# Design review: a nanobody against a GP-PDE domain-containing protein

The target is a GP-PDE domain-containing protein from an unclassified Candidatus Omnitrophota bacterium, and the sequence here may be one domain of it. Proteins of this family typically hydrolyse glycerophosphodiesters.

Target sequence: MVELDVQVTLDGRLVIFHDKRLERTTDGRGVLTHTRYADAARLDAGGWFHPRFSGERILLVSQALRRIPPRMGVNLELKRTAAPRPLIRRLLRLLRHVPKQRRILLSSFDPGLIRLAASSRRPRALICRAQPDRSLRQAIRLGCAAWHPFHTLVTPRRVAAAHAAGLRVHAWTVDEVRAARRLTRMGVDGIFTNDPARLARISR

The site lies on two nearby stretches of the target. One runs from Asp133 through Arg137 and Ile140 to Gly143. The other runs from Arg157 through Ala160, Ala161 and Ala164 to Gly166 and Leu167. Most of it is helical, with loop at the glycines. Small nonpolar residues form much of the surface, and arginines stand around them.

The binder is a nanobody, numbered sequentially along its chain rather than by an antibody scheme.

Starting binder sequence: EVQLQASGGGLVQAGGSLRLSCAASRSLSDLLVSGWYRQAPGKQRELVASIKRAGIIYYPDSVKGRFAISRDNAENTVYLQMNSLKPEDTAVYYCNTIDDSLQRFWGQGTQVTVSS

Folding the sequences together gives this model.
């Protein structure tokens, strides 16, 4: 499953973009939600990484989905935004044209976005960096399929409560073998990692 | 703090049905999750059904379509209707609740035996 960071432009287009502002990873300036898609689409999004990637562009979510194999699951991370209803309205329109058998997970740090996304009928996950008991209760109340805590927030008690409510637990970001083993013993259902090859040796 | 009393177990032939009941000492509307677990000899305890305060229900694939959880908030009772029983469903069944502090409470087990 691949993860895509989703934001909305001034004129309501869904793009794959991580930061709130354009400056770190493009040749543009300003806040993405205050930028029209046509203007955002002209920016160089590759040159910041290496000059040979100069000319890479900010993608629409629809363009990214066409490039990803249909059997690959996609986790759409909905980024916090000043325009939550436009984001969700456009997301719901997009998802009506995506086959139900395509595995789409909607995740967010923002429980308001998760609540608004309920009518999509796609599985949803609440991501948690802090206040894990409050976050887990929210995930349960919102009818999430999963809870995505930062790995240091995982305890046996919290895993048991999530499982009792029928939620899967996916911890992030786990790059150390010892931490992955500890989480597996607690009953965590999955981990997000930057180094999947290193952690594959644990499953053996 | 929460006392749970499970009942309704017994011996039944394969293909038969049983209904389990779990009476709670507190209002079910004050509990975050209520549910049923089972444990066969030599196996770990596993969730078979849960119902959240808002009425959202979960079943694992092993029992989906055969088991039905329900509750009666006026009687503070959670039910598990078990249909099309298989020998593999033989286990001790436990009811369980979780409050808003994420604290778990267990009932006494009730034996379900499904003969072939």
């Amino acid at each position: 499953m691949v993860e895509l960071d989703v934001q909305v432009t001034l004129d309501g287009r869904l793009v794959i973009f991580h930061d709130k502002r354009l400056e770190r990873t493009t040749d543009g300036r300003g806040v993405l939600t205050h930028t029209r898609y046509a203007d955002a689409a002209r920016l160089d999004a590759g040159g910041w990484f290496h000059p040979r990637f100069s000319g890479e562009r900010i993608l629409l979510v629809s363009q990214a989905l066409r490039r990803i194999p249909p059997r690959m699951g996609v986790n759409l991370e909905l980024k916090r935004t000043a325009a939550p209803r436009p984001l969700i309205r456009r997301l719901l329109r997009l998802l009506r044209h995506v086959p139900k058998q395509r595995r789409i997970l909607l995740s967010s740090f923002d429980p308001g976005l998760i609540r608004l996304a309920a009518s999509s009928r796609r599985p949803r996950a609440l991501i948690c960096r802090a206040q894990p008991d409050r976050s887990l209760r929210q995930a349960i109340r919102l009818g999430c399929a999963a809870w995505h805590p930062f790995h240091t927030l995982v305890t046996p008690r919290r895993v048991a409560a999530a499982h009792a409510a029928g939620l899967r637990v996916h911890a992030w970001t786990v790059d150390e073998v010892r931490a992955a083993r500890r989480l597996t013993r607690m009953g965590v259902d999955g981990i997000f990692t930057n180094d999947p090859a290193r952690l594959a040796r644990i499953s053996r | 703090e929460v006392q749970l009393q499970a009942s309704g177990g017994g011996l039944v032939q394969a293909g038969g049905s049983l209904r389990l009941s779990c009476a709670a000492s507190r209002s079910l509307s004050d509990l975050l999750v209520s549910g049923w677990y089972r444990q066969a000899p030599g196996k770990q305890r596993e969730l078979v059904a849960s119902i959240k305060r808002a009425g959202i229900i979960y079943y694992p694939d092993s029992v989906k379509g055969r088991f039905a959880i329900s509750r009666d908030n006026a009687e503070n009772t959670v039910y598990l209707q078990m249909n099309s029983l298989k020998p593999e469903d033989t286990a001790v069944y436990y009811c369980n609740t979780i409050d808003d502090s994420l604290q778990r409470f267990w009932g006494q087990g009730t034996q379900v035996t499904v003969s072939s």

Structures and binding effects here are all computed; they are plausible, but nothing has been measured. Each step below mutates the best design so far, called the parent sequence.

## 1. N96K + I98L

The target bound by the N96K + I98L variant is predicted to associate much less readily than with the parent sequence, which stays. Both positions are in CDR3. In the parent, Ile98 sits against the target's Ala161 and Ala164, while Asn96 makes only slight contact with Ala164. The variant has no reliable modelled placement, so its new contacts cannot be read. One possible reason is that lysine brings bulk and charge to a surface of small alanines, but the two mutations are not separated.

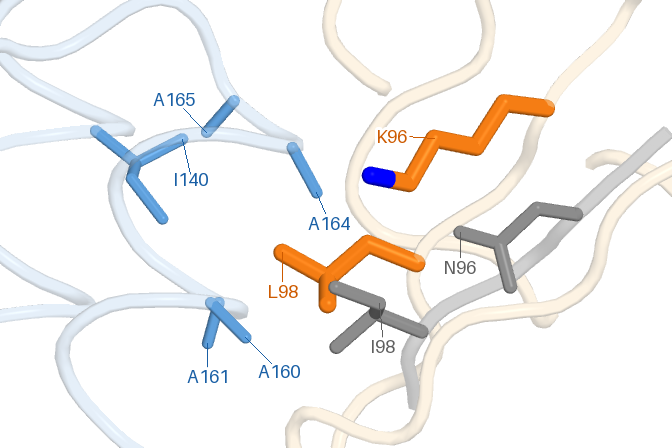
N96K + I98L near the target's Ala161 and Ala164, with the old side chains gray, the new ones orange and the target's residues blue. Each close-up shows one of several predicted models, with close polar atoms joined by dashes; the text goes by what most predictions agree on, which may be fewer bonds.

## 2. D100W

The predicted interaction between the target and the D100W variant suffers badly, and the parent sequence stays. Asp100, in CDR3, makes a backbone hydrogen bond to the target's Arg137, and its side chain forms a salt bridge with Arg141. The model cannot place the tryptophan variant with confidence. The likely problem is size: a large aromatic ring replaces a small side chain in a spot that may have no room for it.

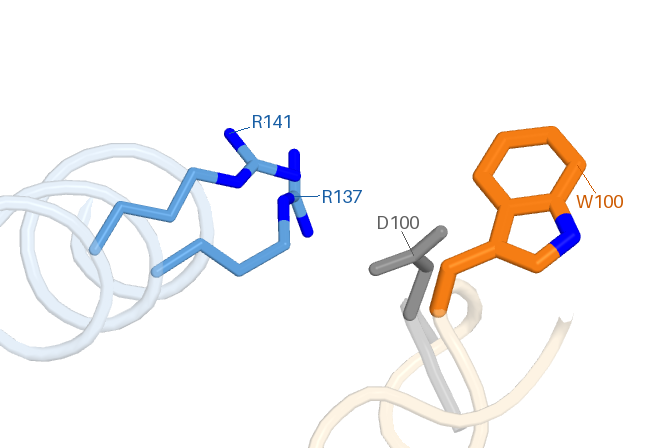
D100W laid onto the earlier design's pose, beside the target's Arg137 and Arg141.

## 3. Y58L + D100Q

Think of Y58L + D100Q as a large predicted downgrade to binding; the parent sequence is kept. Tyr58, in CDR2, rests on the target's Gly166. Asp100 holds the backbone hydrogen bond to Arg137 and the salt bridge with Arg141. Leucine removes an aromatic ring and glutamine removes a negative charge, and either loss could plausibly matter. With both made together and no trustworthy pose to inspect, the cause stays open.

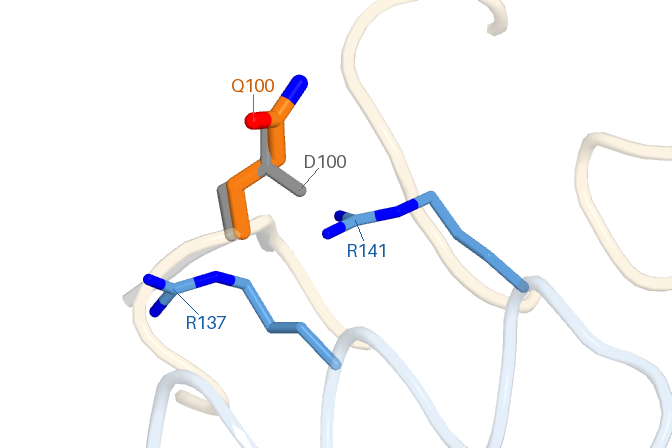
The D100Q mutation of this pair, beside the target's Arg137 and Arg141.

## 4. L102H

The predicted interface of L102H is likely far worse than that of the parent sequence, which carries on unchanged. Leu102, in CDR3, lies against the target's Asp133 and Ala161. This is a single mutation, so the result belongs to position 102 alone. Histidine is more polar than leucine, and probably a poorer match for the nonpolar part of this contact. What the histidine touches is unknown, since its modelled position is not dependable.

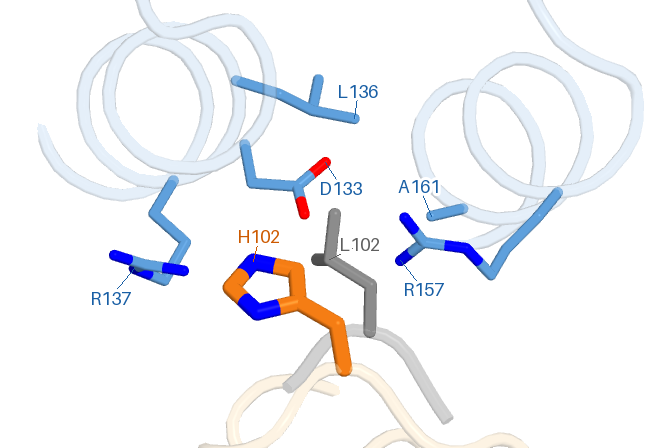
L102H laid onto the earlier design's pose, near the target's Asp133, Arg137 and Ala161.

## 5. S50K + R104K

With S50K + R104K, the target is predicted to associate much less readily than with the parent sequence, so neither mutation is kept. Ser50, in CDR2, uses its side chain to hydrogen-bond to the backbone of the target's Ala164. Arg104, in CDR3, rests on Ala160. R104K keeps the positive charge, whereas S50K swaps a small side chain for a long charged one, which may crowd the alanines. That is only a suspicion: the pair is untested apart, and the model settles on no clear arrangement.

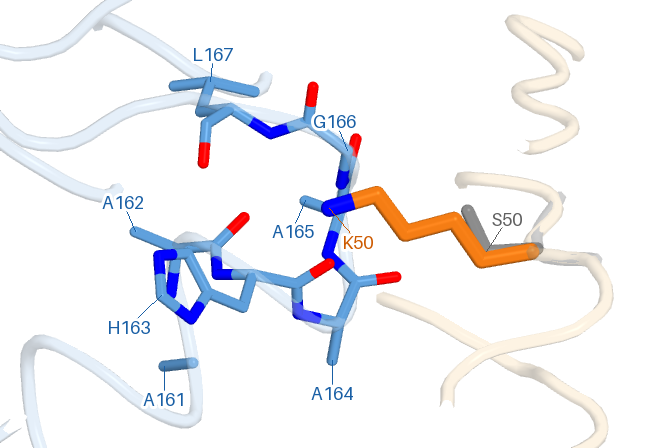
The S50K mutation of this pair laid onto the earlier design's pose, near the target's Ala164 and Ala165.

## 6. D100G + L102D

The interaction between the target and the D100G + L102D variant suffers greatly in the prediction, and the parent sequence remains. Before the change, Asp100 contacts Arg137 and Arg141, and Leu102 covers Asp133 and Ala161. Afterwards, no contact can be assigned reliably. L102D puts a negative charge beside the target's own Asp133, so repulsion is a reasonable guess, although the glycine at position 100 may contribute too.

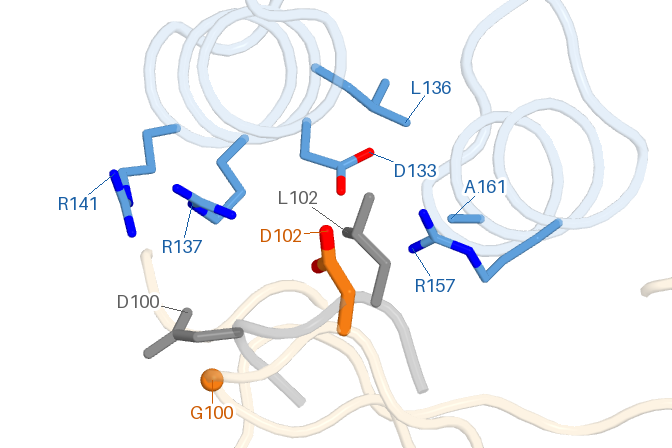
D100G + L102D laid onto the earlier design's pose, near the target's Asp133, Arg137 and Arg141.

## 7. K52L

Think of K52L as a neutral mutation for predicted binding; it is not carried forward. Lys52, in CDR2, lies along the target's Ile140 and Ala165, and its side chain hydrogen-bonds to the backbone of Ala165. Leucine keeps both packing contacts and loses the hydrogen bond. A nonpolar side chain suits these two nonpolar neighbors, which may offset the lost bond.

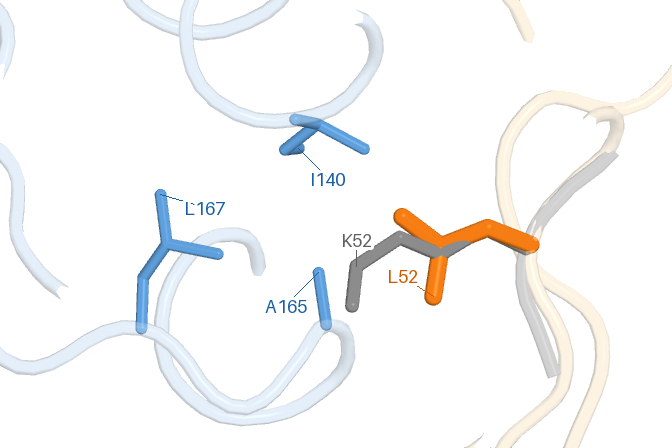
K52L beside the target's Ile140 and Ala165.

## 8. L32N + L102N

The predicted interface of L32N + L102N is likely far worse than that of the parent sequence, which is retained. Leu32, in CDR1, packs against the target's Arg137 and Ile140, and Leu102 in CDR3 against Asp133 and Ala161. Asparagine is polar and shorter than leucine, so both contacts probably lose nonpolar cover. How much each position contributes cannot be told, and the variant's pose is too uncertain to help.

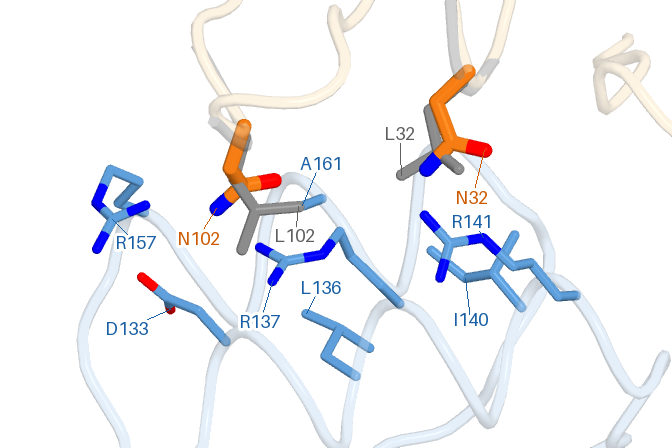
L32N + L102N laid onto the earlier design's pose, near the target's Asp133, Arg137, Ile140 and Ala161.

## 9. D100E + R104Y

The target is predicted to associate much less readily with the D100E + R104Y variant than with the parent sequence, which stays in place. Glutamate keeps the negative charge of Asp100 but is longer. Tyrosine replaces the charged Arg104, which rests on the target's Ala160, with an aromatic ring. Keeping the charge at position 100 is evidently not enough to rescue this pair in the model. The contacts do not show which mutation does the harm, because no firm pose emerges.

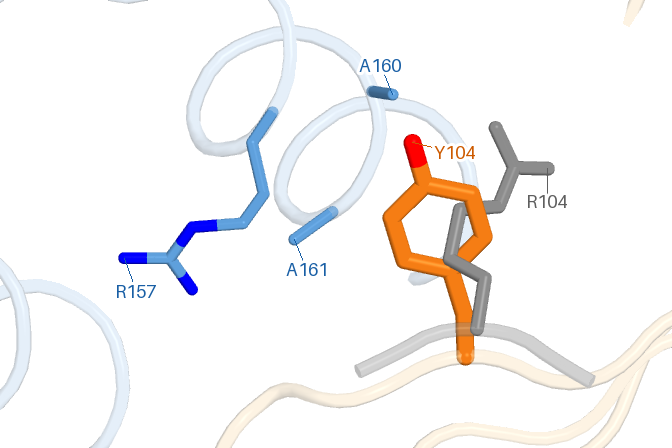
The R104Y mutation of this pair, near the target's Arg157, Ala160 and Ala161.

## 10. I56R + Y58F

The interaction between the target and the I56R + Y58F variant benefits greatly in the prediction, and both mutations are carried forward in a new parent sequence. Both positions are in CDR2. Ile56 has only slight contact with the target's Ile140, Arg141 and Gly143, whereas Arg56 packs on Gly143. Phe58 stays on Gly166, as Tyr58 did, so the ring is kept and only the hydroxyl goes. The longer arginine probably reaches the loop better, but the gain belongs to the pair until the two are separated.

In this new parent, Asp100 packs on Arg137 and keeps its backbone hydrogen bond there, but its salt bridge with Arg141 is no longer seen. Leu102 now touches Arg157 as well.

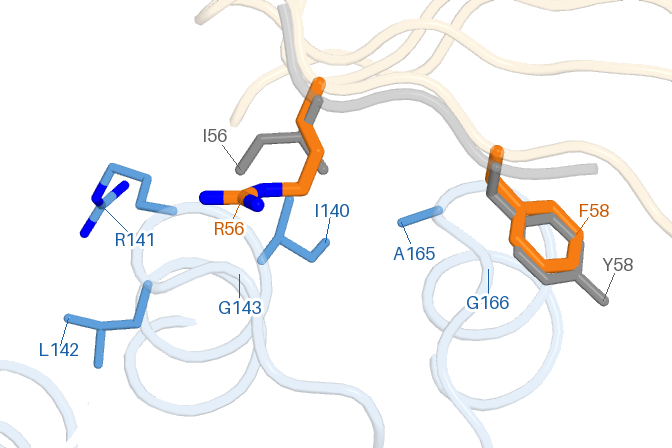
I56R + Y58F near the target's Ile140, Arg141, Gly143 and Gly166.

## 11. L102M + R104K

Think of L102M + R104K as a large downgrade to predicted binding; the parent sequence keeps Leu102 and Arg104. Leu102 lies against the target's Asp133, Arg157 and Ala161, and Arg104 against Ala160. Both replacements are conservative, since methionine is still nonpolar and lysine still positive. Simple polarity or charge therefore does not explain the size of the drop, and without a dependable pose the contacts do not either.

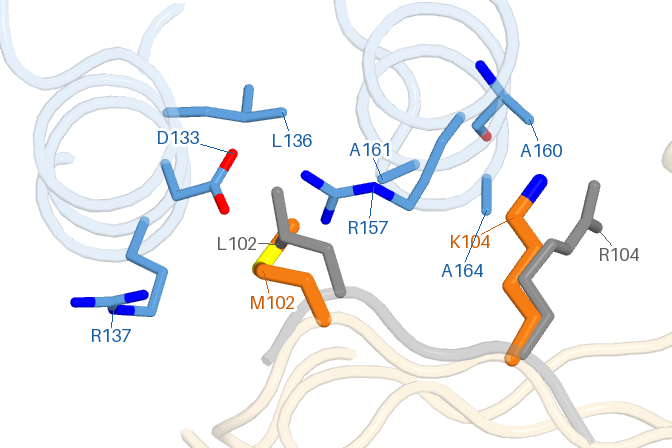
L102M + R104K laid onto the earlier design's pose, near the target's Asp133, Arg157, Ala160 and Ala161.

## 12. D100W

The predicted interface of D100W, now tried in the newer parent sequence, is likely far worse than that parent's, so Asp100 stays. Here Asp100 both packs on the target's Arg137 and makes a backbone hydrogen bond to it. Tryptophan again leaves the model without a convincing placement. The same mutation fares the same way in two backgrounds, which fits the idea that its bulk is the difficulty.

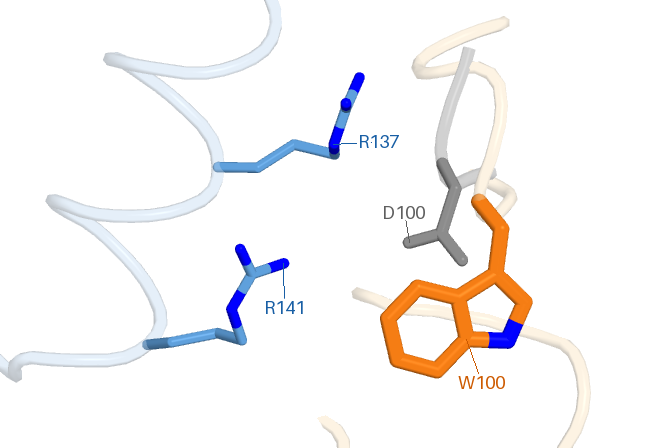
D100W laid onto the earlier design's pose in the newer background, beside the target's Arg137 and Arg141.

## 13. R56Q

The target is predicted to associate less readily with the R56Q variant than with the parent sequence, which retains Arg56. Arg56 packs on the target's Gly143; Gln56 makes only passing contact with Gly143 and Arg141. CDR3 shifts as well. Asp100 regains a salt bridge with Arg141 but no longer packs on Arg137, Ser101 loses its backbone hydrogen bond to Arg157, and Leu102 leaves Ala161. Glutamine is shorter than arginine and uncharged, which may be why its hold on the loop is weaker.

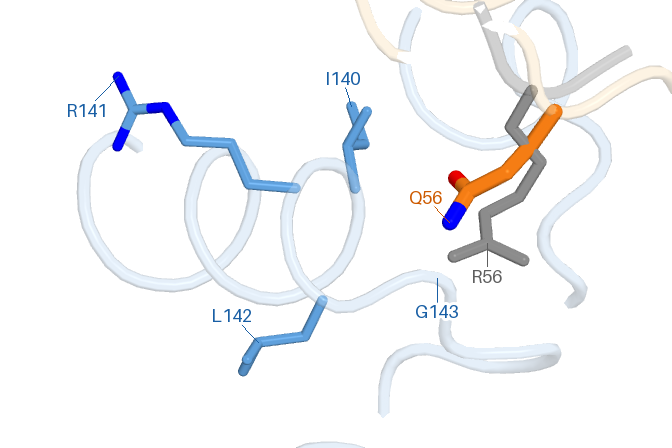
R56Q near the target's Ile140, Arg141 and Gly143.

## 14. R56N

The predicted interaction between the target and the R56N variant suffers, and the parent sequence stays. Where Arg56 packs on the target's Gly143, Asn56 keeps no lasting contact with the target at all. Asparagine is polar but much shorter than arginine, so it probably falls short of the loop.

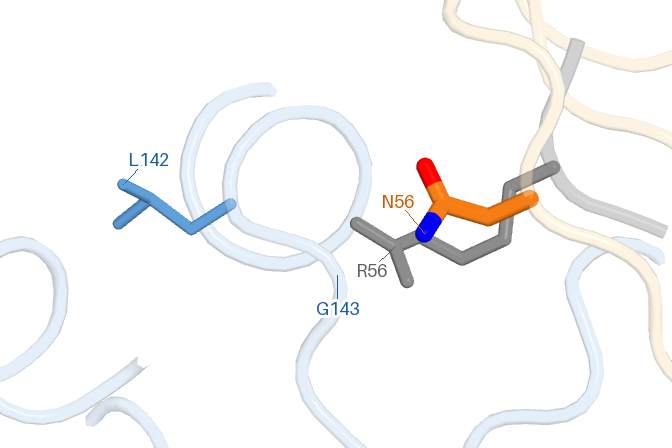
R56N near the target's Leu142 and Gly143.

## 15. R56V

Think of R56V as a large predicted downgrade to binding; Arg56 remains in the parent sequence. The contact at stake is again the packing on the target's Gly143, and this time the model offers no pose worth reading. Valine is short and nonpolar, so it likely gives up both the reach and the polar character of arginine.

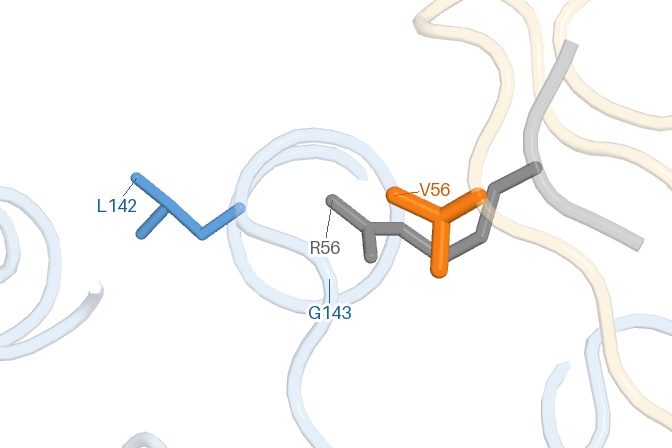
R56V near the target's Leu142 and Gly143.

## 16. D100P + R104G

The predicted interface of D100P + R104G is likely equal to that of the parent sequence, and neither mutation is adopted. Pro100 loses the packing on the target's Arg137 but keeps the backbone hydrogen bond to it. Gly104 loses steady contact with the target, including the old one with Ala160. Meanwhile Leu102 gains packing on Leu136. That gain may balance the losses, and the preserved backbone bond does not depend on an acidic side chain.

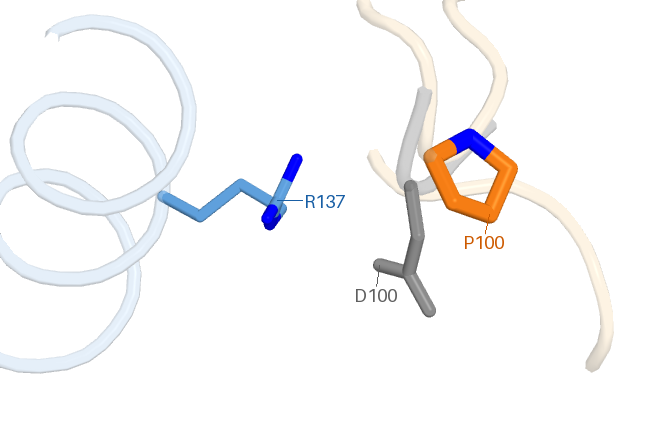
The D100P mutation of this pair, beside the target's Arg137.

## 17. K52V

The target is predicted to associate more readily with the K52V variant than with the parent sequence, so K52V is carried forward. Val52 still packs on the target's Ile140 and Ala165, although the side-chain hydrogen bond from Lys52 to the backbone of Ala165 is gone. Arg56 now makes side-chain hydrogen bonds to the backbones of Ile140 and Ala165. A compact nonpolar residue at position 52 suits its neighbors, and removing a positive charge near Arg56 may help that arginine settle.

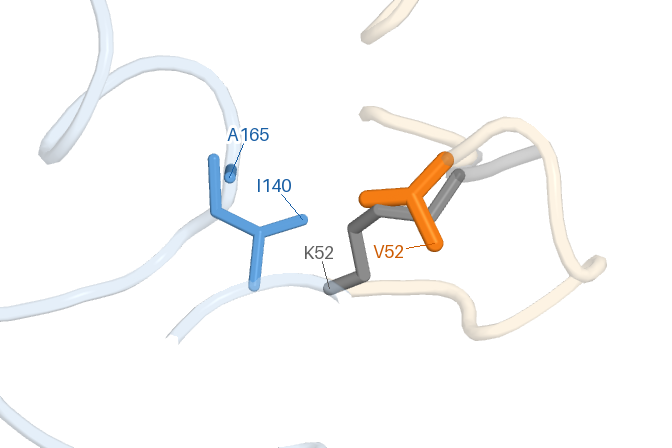
K52V beside the target's Ile140 and Ala165.

## The final design

The best design carries I56R, Y58F and K52V. It is predicted to bind far better than the starting sequence, with moderate confidence in its modelled interface.

Final binder sequence: EVQLQASGGGLVQAGGSLRLSCAASRSLSDLLVSGWYRQAPGKQRELVASIVRAGRIFYPDSVKGRFAISRDNAENTVYLQMNSLKPEDTAVYYCNTIDDSLQRFWGQGTQVTVSS

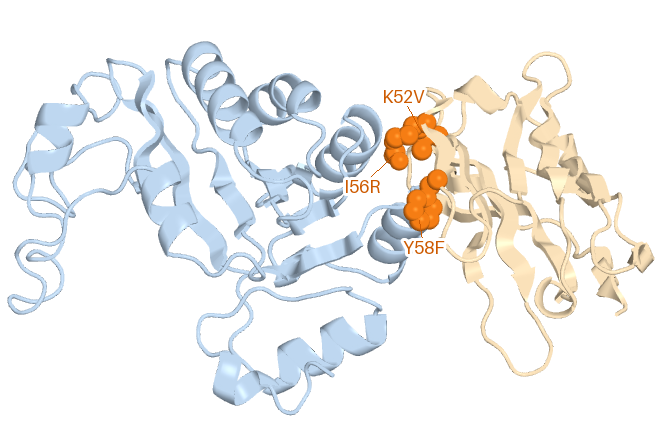
The whole final complex, with the target pale blue, the binder pale orange, and the side chains that differ from the start shown as orange spheres.

## What this target wants from a binder

The predictions favor a binder that covers the target's small nonpolar patch and reaches its glycine loop with a long, positively charged side chain.

In CDR2, position 56 is the clearest lesson. With Phe58 present, arginine is favored over glutamine, asparagine and valine, with valine faring worst. Position 52 accepts nonpolar side chains against Ile140 and Ala165: leucine is neutral in the starting background and valine better in the later one. An aromatic ring at position 58 sits well on Gly166, but phenylalanine's own share of the gain is unknown. Ser50 is best left alone, though its only replacement came with another mutation.

In CDR3, keep Leu102 against Asp133 and Ala161. Histidine alone is predicted to be very damaging there, and every pair that changes this leucine also does badly. Avoid tryptophan at position 100. An acidic side chain there does not look essential, since proline is tolerated alongside R104G, while the backbone bond to Arg137 looks worth preserving. That same pair suggests Arg104 can be spared in some contexts. Leu32 in CDR1 and Ile98 in CDR3 supply nonpolar contact, but they were changed only in pairs, so keeping them is the cautious choice rather than a proven need.